The target was a type II toxin-antitoxin system VapC family toxin from a Thorarchaeota archaeon.

Target sequence: MKPVCLDTTLLVDLERGIPSAKEEIERLLTESYRLSTTTINIFEMAFGAHKSRKTKQNIKALMALTEDLDLWDFDLKSGFLAGELLHKLELKGTSIGFRDVFIASIAITRGCNRIVTSNVKDFKRIPGIIPIPYGQT

Starting minibinder: HNFTPEQERIYRLLKPLLIVAKLQFGGDDDDDPEIRRKRREYKAFLLRIAVNLLGMTPEEFQELWREYVGDGD

All structures and outcomes here were computed rather than measured, with each sequence change judged by its predicted effect on the interface.

## Round 1: position 24

The first substitution was Gln24→Asn in the binder's first helix, where the glutamine only grazed the target's Glu15, Asn58 and Ala61. The variant ranked worse than the starting design, which remained the reference (the best design so far). It could not be placed reliably on the target, and such light contacts do not explain why.

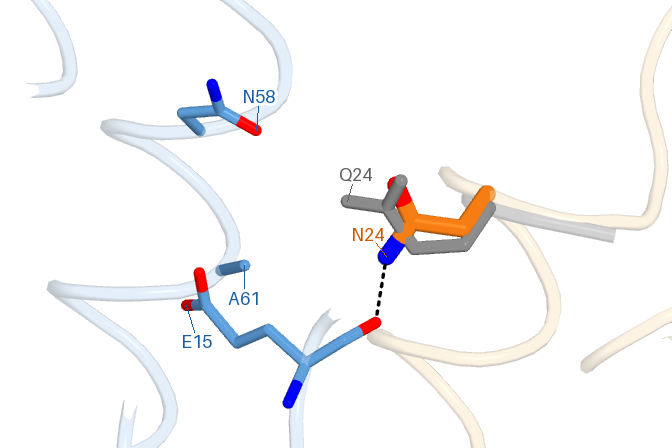
Gln24→Asn near the target's Glu15, Asn58 and Ala61, with the old side chain in gray, the new one in orange and target residues in blue. The close-ups each come from a single predicted structure, whose polar contacts are dashed; the text follows the consensus of the predictions, so the two can differ.

## Round 2: positions 12 and 19

Arg12→Glu and Ile19→Pro both fell in the first helix. Arg12 formed a salt bridge with the target's Asp68, and Ile19 rested against its Ala64. The pair was predicted to be damaging, and the binder's position became uncertain. Glutamate could repel Asp68, while proline lacks the backbone NH needed for helical hydrogen bonding, so either might have been responsible.

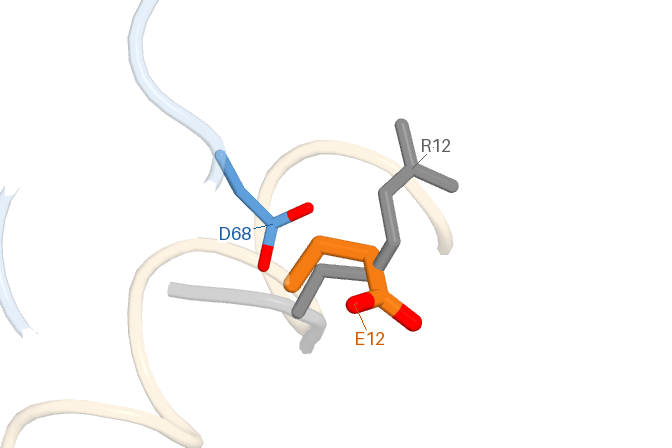
Arg12→Glu beside the target's Asp68, superimposed on the reference pose.

## Round 3: position 49

Ile49→Met altered a second-helix residue that just brushed the target's Leu29. The modelled interface deteriorated, leaving no dependable pose. So marginal a contact explains little, although the branched isoleucine may have supported the binder's own packing better than a flexible methionine.

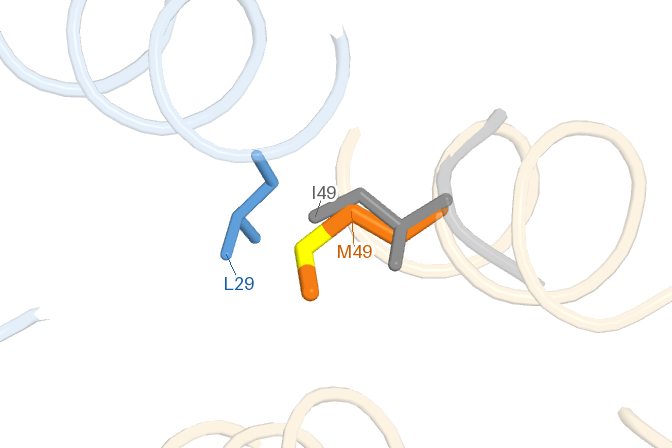
Ile49→Met near the target's Leu29.

## Round 4: positions 6 and 10

Glu6→Tyr and Ile10→Phe put aromatic rings early in the first helix. Glu6 lay against the target's Met1 and Ser32, hydrogen bonding to the serine, while Ile10 touched its Leu29. This variant ranked worse and had no well-defined placement. Losing the hydrogen bond or crowding Leu29 could each have contributed.

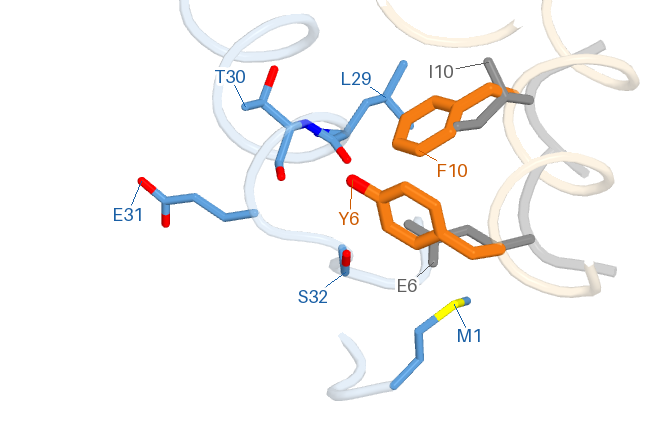
Glu6→Tyr and Ile10→Phe, overlaid on the reference pose, with the target's Met1, Leu29, Thr30, Glu31 and Ser32.

## Round 5: position 72

Gly72→Asp added a charge to the binder's C-terminal tail, where the glycine had no persistent contact with the target. The substitution was predicted to be tolerated, ranking about level with the reference, and was not kept. The aspartate also stayed clear of the target, which probably explains the indifference.

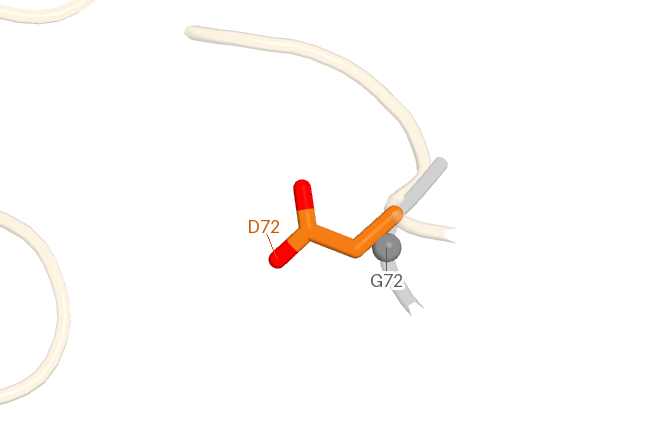
Gly72→Asp, with no target residue near enough to be shown.

## Round 6: position 42

Tyr42→Asp replaced a second-helix residue that lay against the target's Gly17 and Lys22 and hydrogen bonded to the backbone of its Leu14. The variant was predicted to bind more weakly, and no clear pose emerged. Aspartate might seem a good partner for Lys22, but it is probably too short to reach that backbone and has no ring to cover the surface.

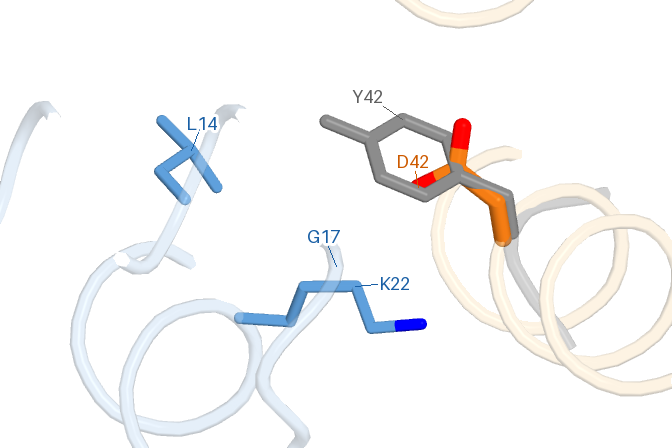
Tyr42→Asp with the target's Leu14, Gly17 and Lys22.

## Round 7: position 45

One helical turn further along, Phe45→Asp removed a ring that sat against the target's Leu14, Lys22 and Ile25. The modelled interaction got weaker, and the arrangement of the two chains became uncertain. Leu14, Ile25 and the hydrocarbon stem of Lys22 offer a greasy surface, where burying a carboxylate would likely cost hydration with little in return.

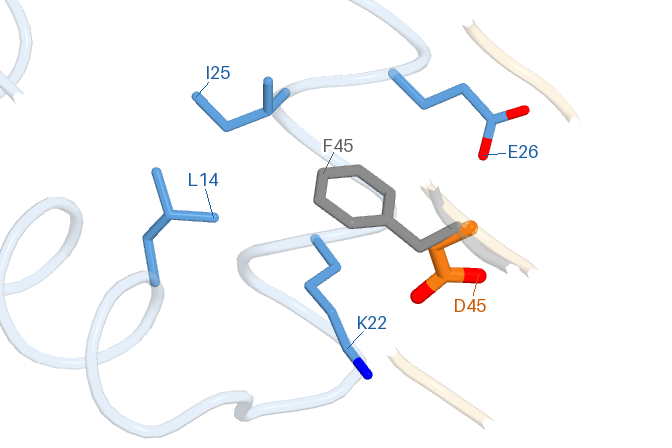
Phe45→Asp on the reference pose, with the target's Leu14, Lys22, Ile25 and Glu26.

## Round 8: position 10

Ile10→Leu exchanged the binder residue touching the target's Leu29 for its isomer. It ranked worse, with no trustworthy placement. Size and hydrophobicity were essentially unchanged, so the shape of isoleucine, which branches nearer the backbone, may have mattered here.

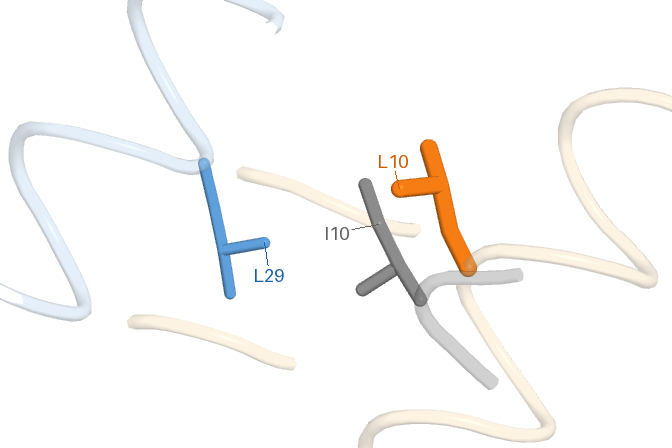
Ile10→Leu beside the target's Leu29, superimposed on the reference pose.

## Round 9: positions 41 and 53

Glu41→Pro and Leu53→Tyr were made together in the second helix. Glu41 only skimmed the target's Lys22, whereas Leu53 leaned on its Leu29 and Thr30. The combination was predicted to be damaging and gave no reliable complex. Proline may have disturbed the helix just before Tyr42, or tyrosine may have fitted poorly in place of leucine.

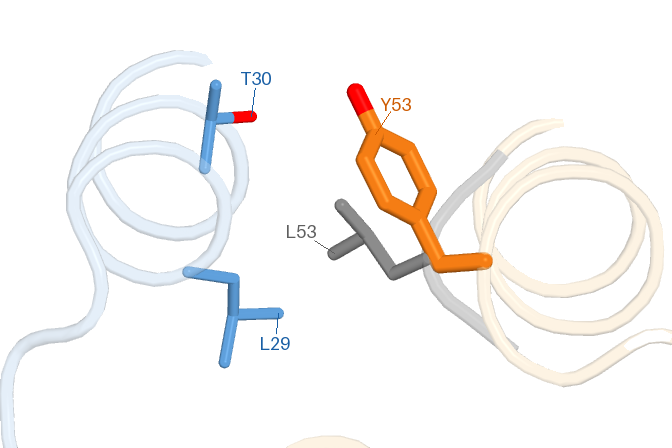
Leu53→Tyr with the target's Leu29 and Thr30.

## Round 10: positions 10 and 49

Ile10→Pro and Ile49→Phe changed binder residues on different helices that both met the target's Leu29, Ile10 firmly and Ile49 faintly. The modelled interface deteriorated, and the pose was left unresolved. A helix-distorting proline and a bulkier ring were both plausible causes, though each position had also resisted a milder substitution.

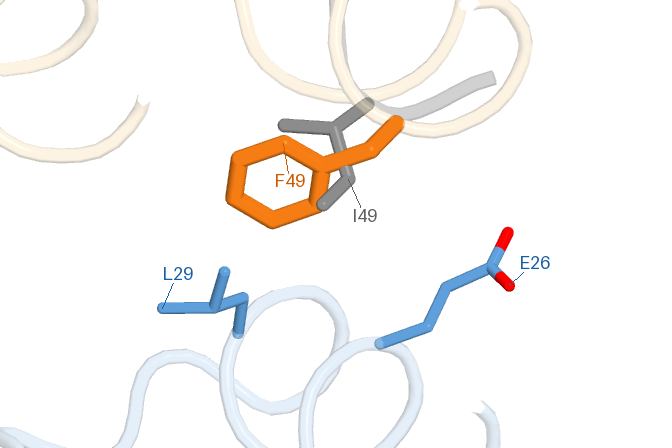
Ile49→Phe, overlaid on the reference pose, near the target's Glu26 and Leu29.

## Round 11: positions 25 and 42

Phe25→Asp and Tyr42→Glu turned two binder aromatics into acids. Phe25 lightly touched the target's Glu15, Arg16 and Gly17, and Tyr42 had its contacts with Gly17, Lys22 and the Leu14 backbone. Weaker binding was predicted, without a settled pose. This agreed with round 6, as glutamate supplies neither a ring nor a hydroxyl donor, but the loss of Phe25 may have shared the blame.

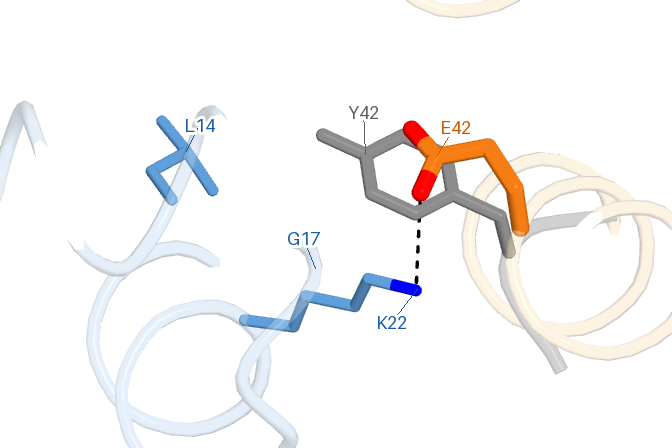
Tyr42→Glu with the target's Leu14, Gly17 and Lys22.

## Round 12: positions 6 and 41

Glu6→Leu and Glu41→Thr each removed a negative charge from the binder. Glu6 contacted the target's Met1 and hydrogen bonded to its Ser32, while Glu41 sat at the fringe of its Lys22. The variant ranked worse and could not be positioned with confidence. Leucine's side chain cannot hydrogen bond, and threonine is a poorer helix former than glutamate, so this round could not assign the cause.

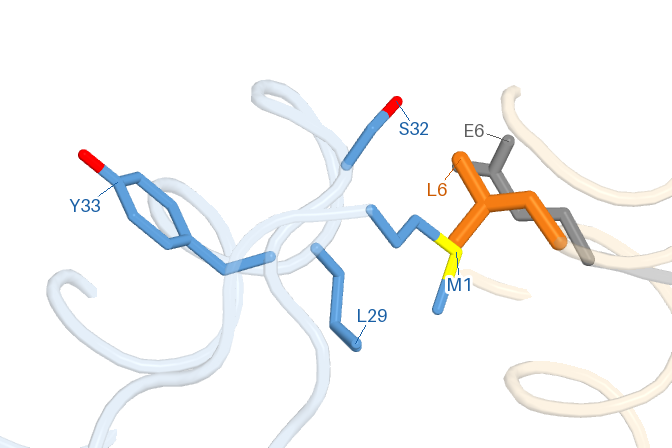
Glu6→Leu on the reference pose, with the target's Met1, Leu29, Ser32 and Tyr33.

## Round 13: position 13

Leu13→Phe enlarged a first-helix residue that rested on the target's Leu29. The substitution was predicted to be advantageous, and this design became the reference. Phe13 reached the target's Leu35, Leu65 and Leu69, which come from a strand, a helix and a loop respectively. The larger ring probably filled a hydrophobic hollow that leucine had only bordered, burying more nonpolar surface.

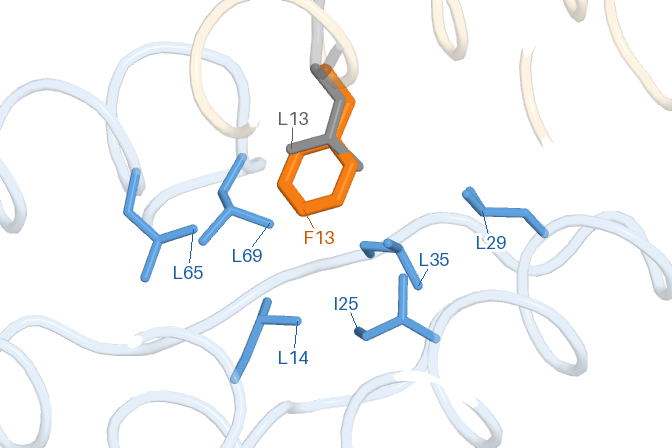
Leu13→Phe among the target's Leu14, Ile25, Leu29, Leu35, Leu65 and Leu69.

## Round 14: positions 45 and 48

With Phe13 in place, Phe45→Met was combined with Arg48→Gln. The binder's Phe45 covered the target's Leu14, Lys22 and Ile25, and Arg48 made a salt bridge to its Glu26. The modelled interaction got much weaker, and no convincing pose remained. Methionine is hydrophobic but lacks a flat face, and glutamine is polar but uncharged, so both packing and charge pairing may have suffered.

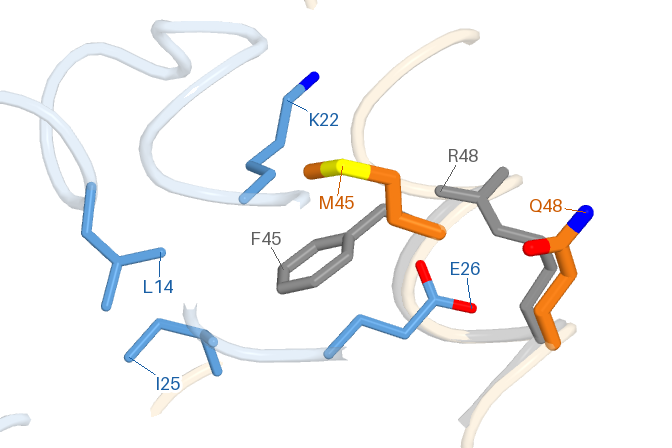
Phe45→Met and Arg48→Gln, superimposed on the reference pose, with the target's Leu14, Lys22, Ile25 and Glu26.

## Round 15: positions 42 and 53

Tyr42→Phe removed the hydroxyl from the binder residue that hydrogen bonded to the target's Leu14 backbone, and Leu53→Tyr replaced the one lying on the target's Leu29 and Thr30. Together they ranked worse. Phe42 kept its contacts with Gly17 and Lys22 but lost the hydrogen bond, while Tyr53 held on to Thr30 and traded Leu29 for Glu26.

Contacts shifted elsewhere too: the binder's Phe45 came away from the target's Leu14, for example, while Phe13 gained Leu29. The missing hydrogen bond was a plausible cause, but Tyr53 could not be excluded.

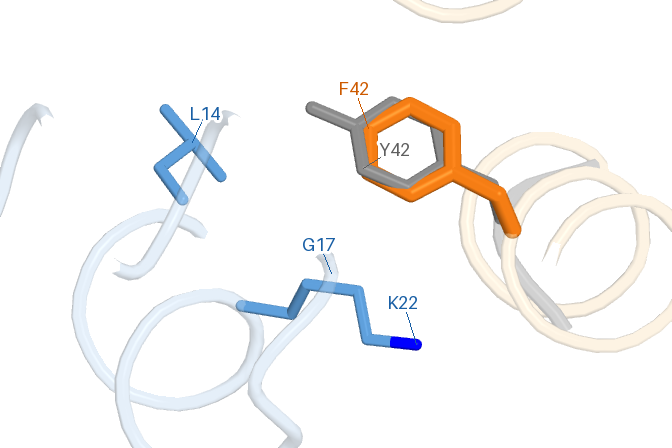
Tyr42→Phe with the target's Leu14, Gly17 and Lys22.

## Round 16: position 45

Phe45→Arg placed a long, positive side chain where the binder's ring met the target's Leu14, Lys22 and Ile25. This variant was predicted to bind far more weakly and lacked a dependable pose. Both charges had now fared poorly here as single substitutions, suggesting that the patch needs nonpolar cover, even with the target's Glu26 nearby.

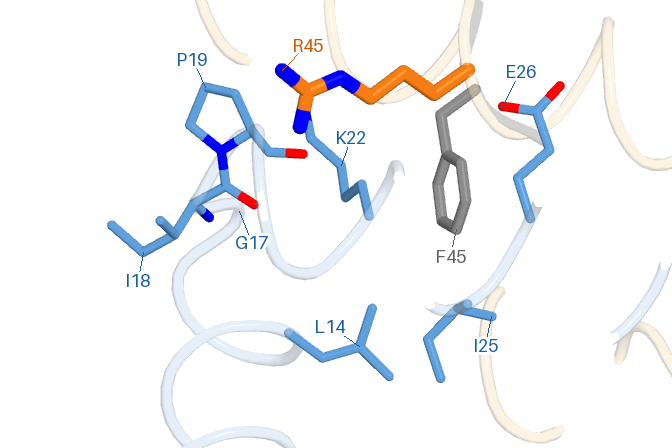
Phe45→Arg, overlaid on the reference pose, with target residues including Leu14, Lys22, Ile25 and Glu26.

## Round 17: position 23

Leu23→Tyr changed a first-helix residue that touched the target's Lys60 and Ala61 and made a backbone hydrogen bond to its Gln57. The modelled interface was about as good as before, and the reference stayed unchanged. Tyr23 lay against Gln57 and Lys60, without the Ala61 contact or the hydrogen bond. Its ring may have made up for those losses by lying along these long polar side chains.

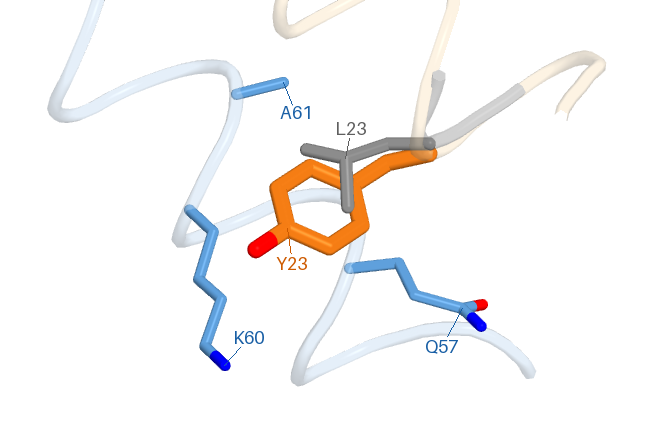
Leu23→Tyr with the target's Gln57, Lys60 and Ala61.

## Round 18: position 6

Glu6→Leu was now tried alone, on the Phe13 reference, replacing the glutamate that touched the target's Met1 and hydrogen bonded to its Ser32. It ranked far worse, with no reliable placement. This time the effect belonged to position 6. Like the tyrosine in round 4, leucine lacks a carboxylate, which is probably what suited this polar spot on a target loop.

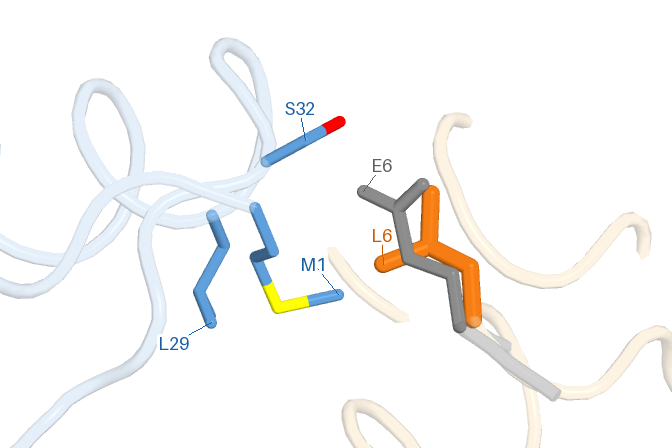
Glu6→Leu near the target's Met1, Leu29 and Ser32.

## Round 19: positions 16 and 24

Pro16→Lys was paired with Gln24→Asn in the first helix. Pro16 rested on the target's Ala64 and Leu65, while Gln24 made only glancing contact with its Glu15, Gln57, Asn58 and Ala61. The modelled interface improved greatly, and both substitutions were kept.

Lys16 retained the Ala64 contact and formed salt bridges with the target's Glu67 and Asp68, while Asn24 hydrogen bonded to the backbone of its Glu15. The binder's Phe13 also gained contact with Leu29, and its Val20 with Leu65. Lysine likely complemented the acidic patch, and removing a proline may have steadied the helix. Still, Pro16→Lys was never tried alone, so the credit cannot be divided. Gln24→Asn had ranked worse by itself in the starting design, which suggests that its effect depended on the surrounding sequence.

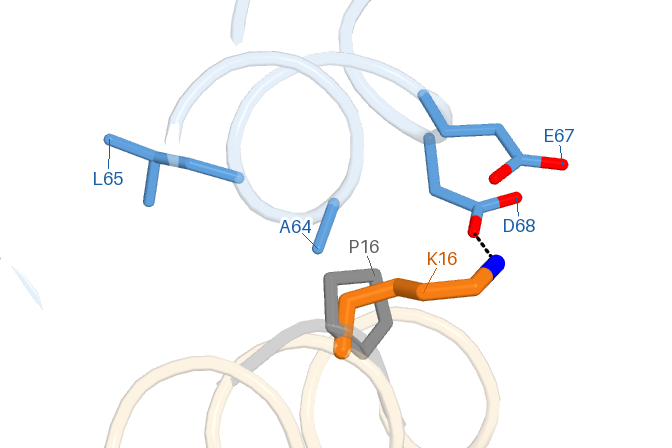
Pro16→Lys with the target's Ala64, Leu65, Glu67 and Asp68.

## The final design and what the target favors

The best design overall carried Leu13→Phe, Pro16→Lys and Gln24→Asn. It ranked far better than the starting design and had a confidently predicted interface.

Final minibinder: HNFTPEQERIYRFLKKLLIVAKLNFGGDDDDDPEIRRKRREYKAFLLRIAVNLLGMTPEEFQELWREYVGDGD

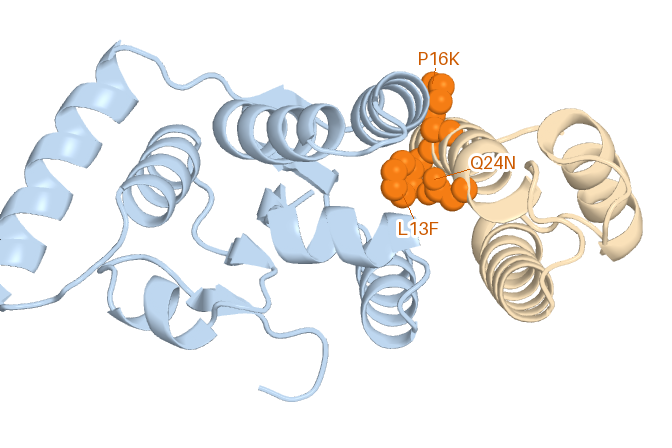
The final complex, with the target in pale blue, the binder in pale orange and the side chains that differ from the start as orange spheres.

The predictions favor large nonpolar side chains on the target's hydrophobic surfaces: the binder's Phe13 against Leu29, Leu35 and Leu69, and its Phe45 against Leu14, Lys22 and Ile25. At binder position 42 they favor tyrosine, which offers both a ring for packing and a hydroxyl for the target's Leu14 backbone.

Around these, the preferred design matched the target's acids with positive charges, with Arg12 on Asp68, Lys16 on Glu67 and Asp68, and Arg48 on Glu26, although none of these was tested in isolation. The binder's Glu6 and Asn24 supplied hydrogen bonds to the target's Ser32 and the backbone of its Glu15. Binder positions 23 and 72 each tolerated the one alternative tried.

The predictions argue against a charge at binder position 45, an acid at 42 and leucine at 6, and every variant that added a helical proline ranked worse. They also favor keeping isoleucine at positions 10 and 49, where even conservative substitutions weakened the modelled interface.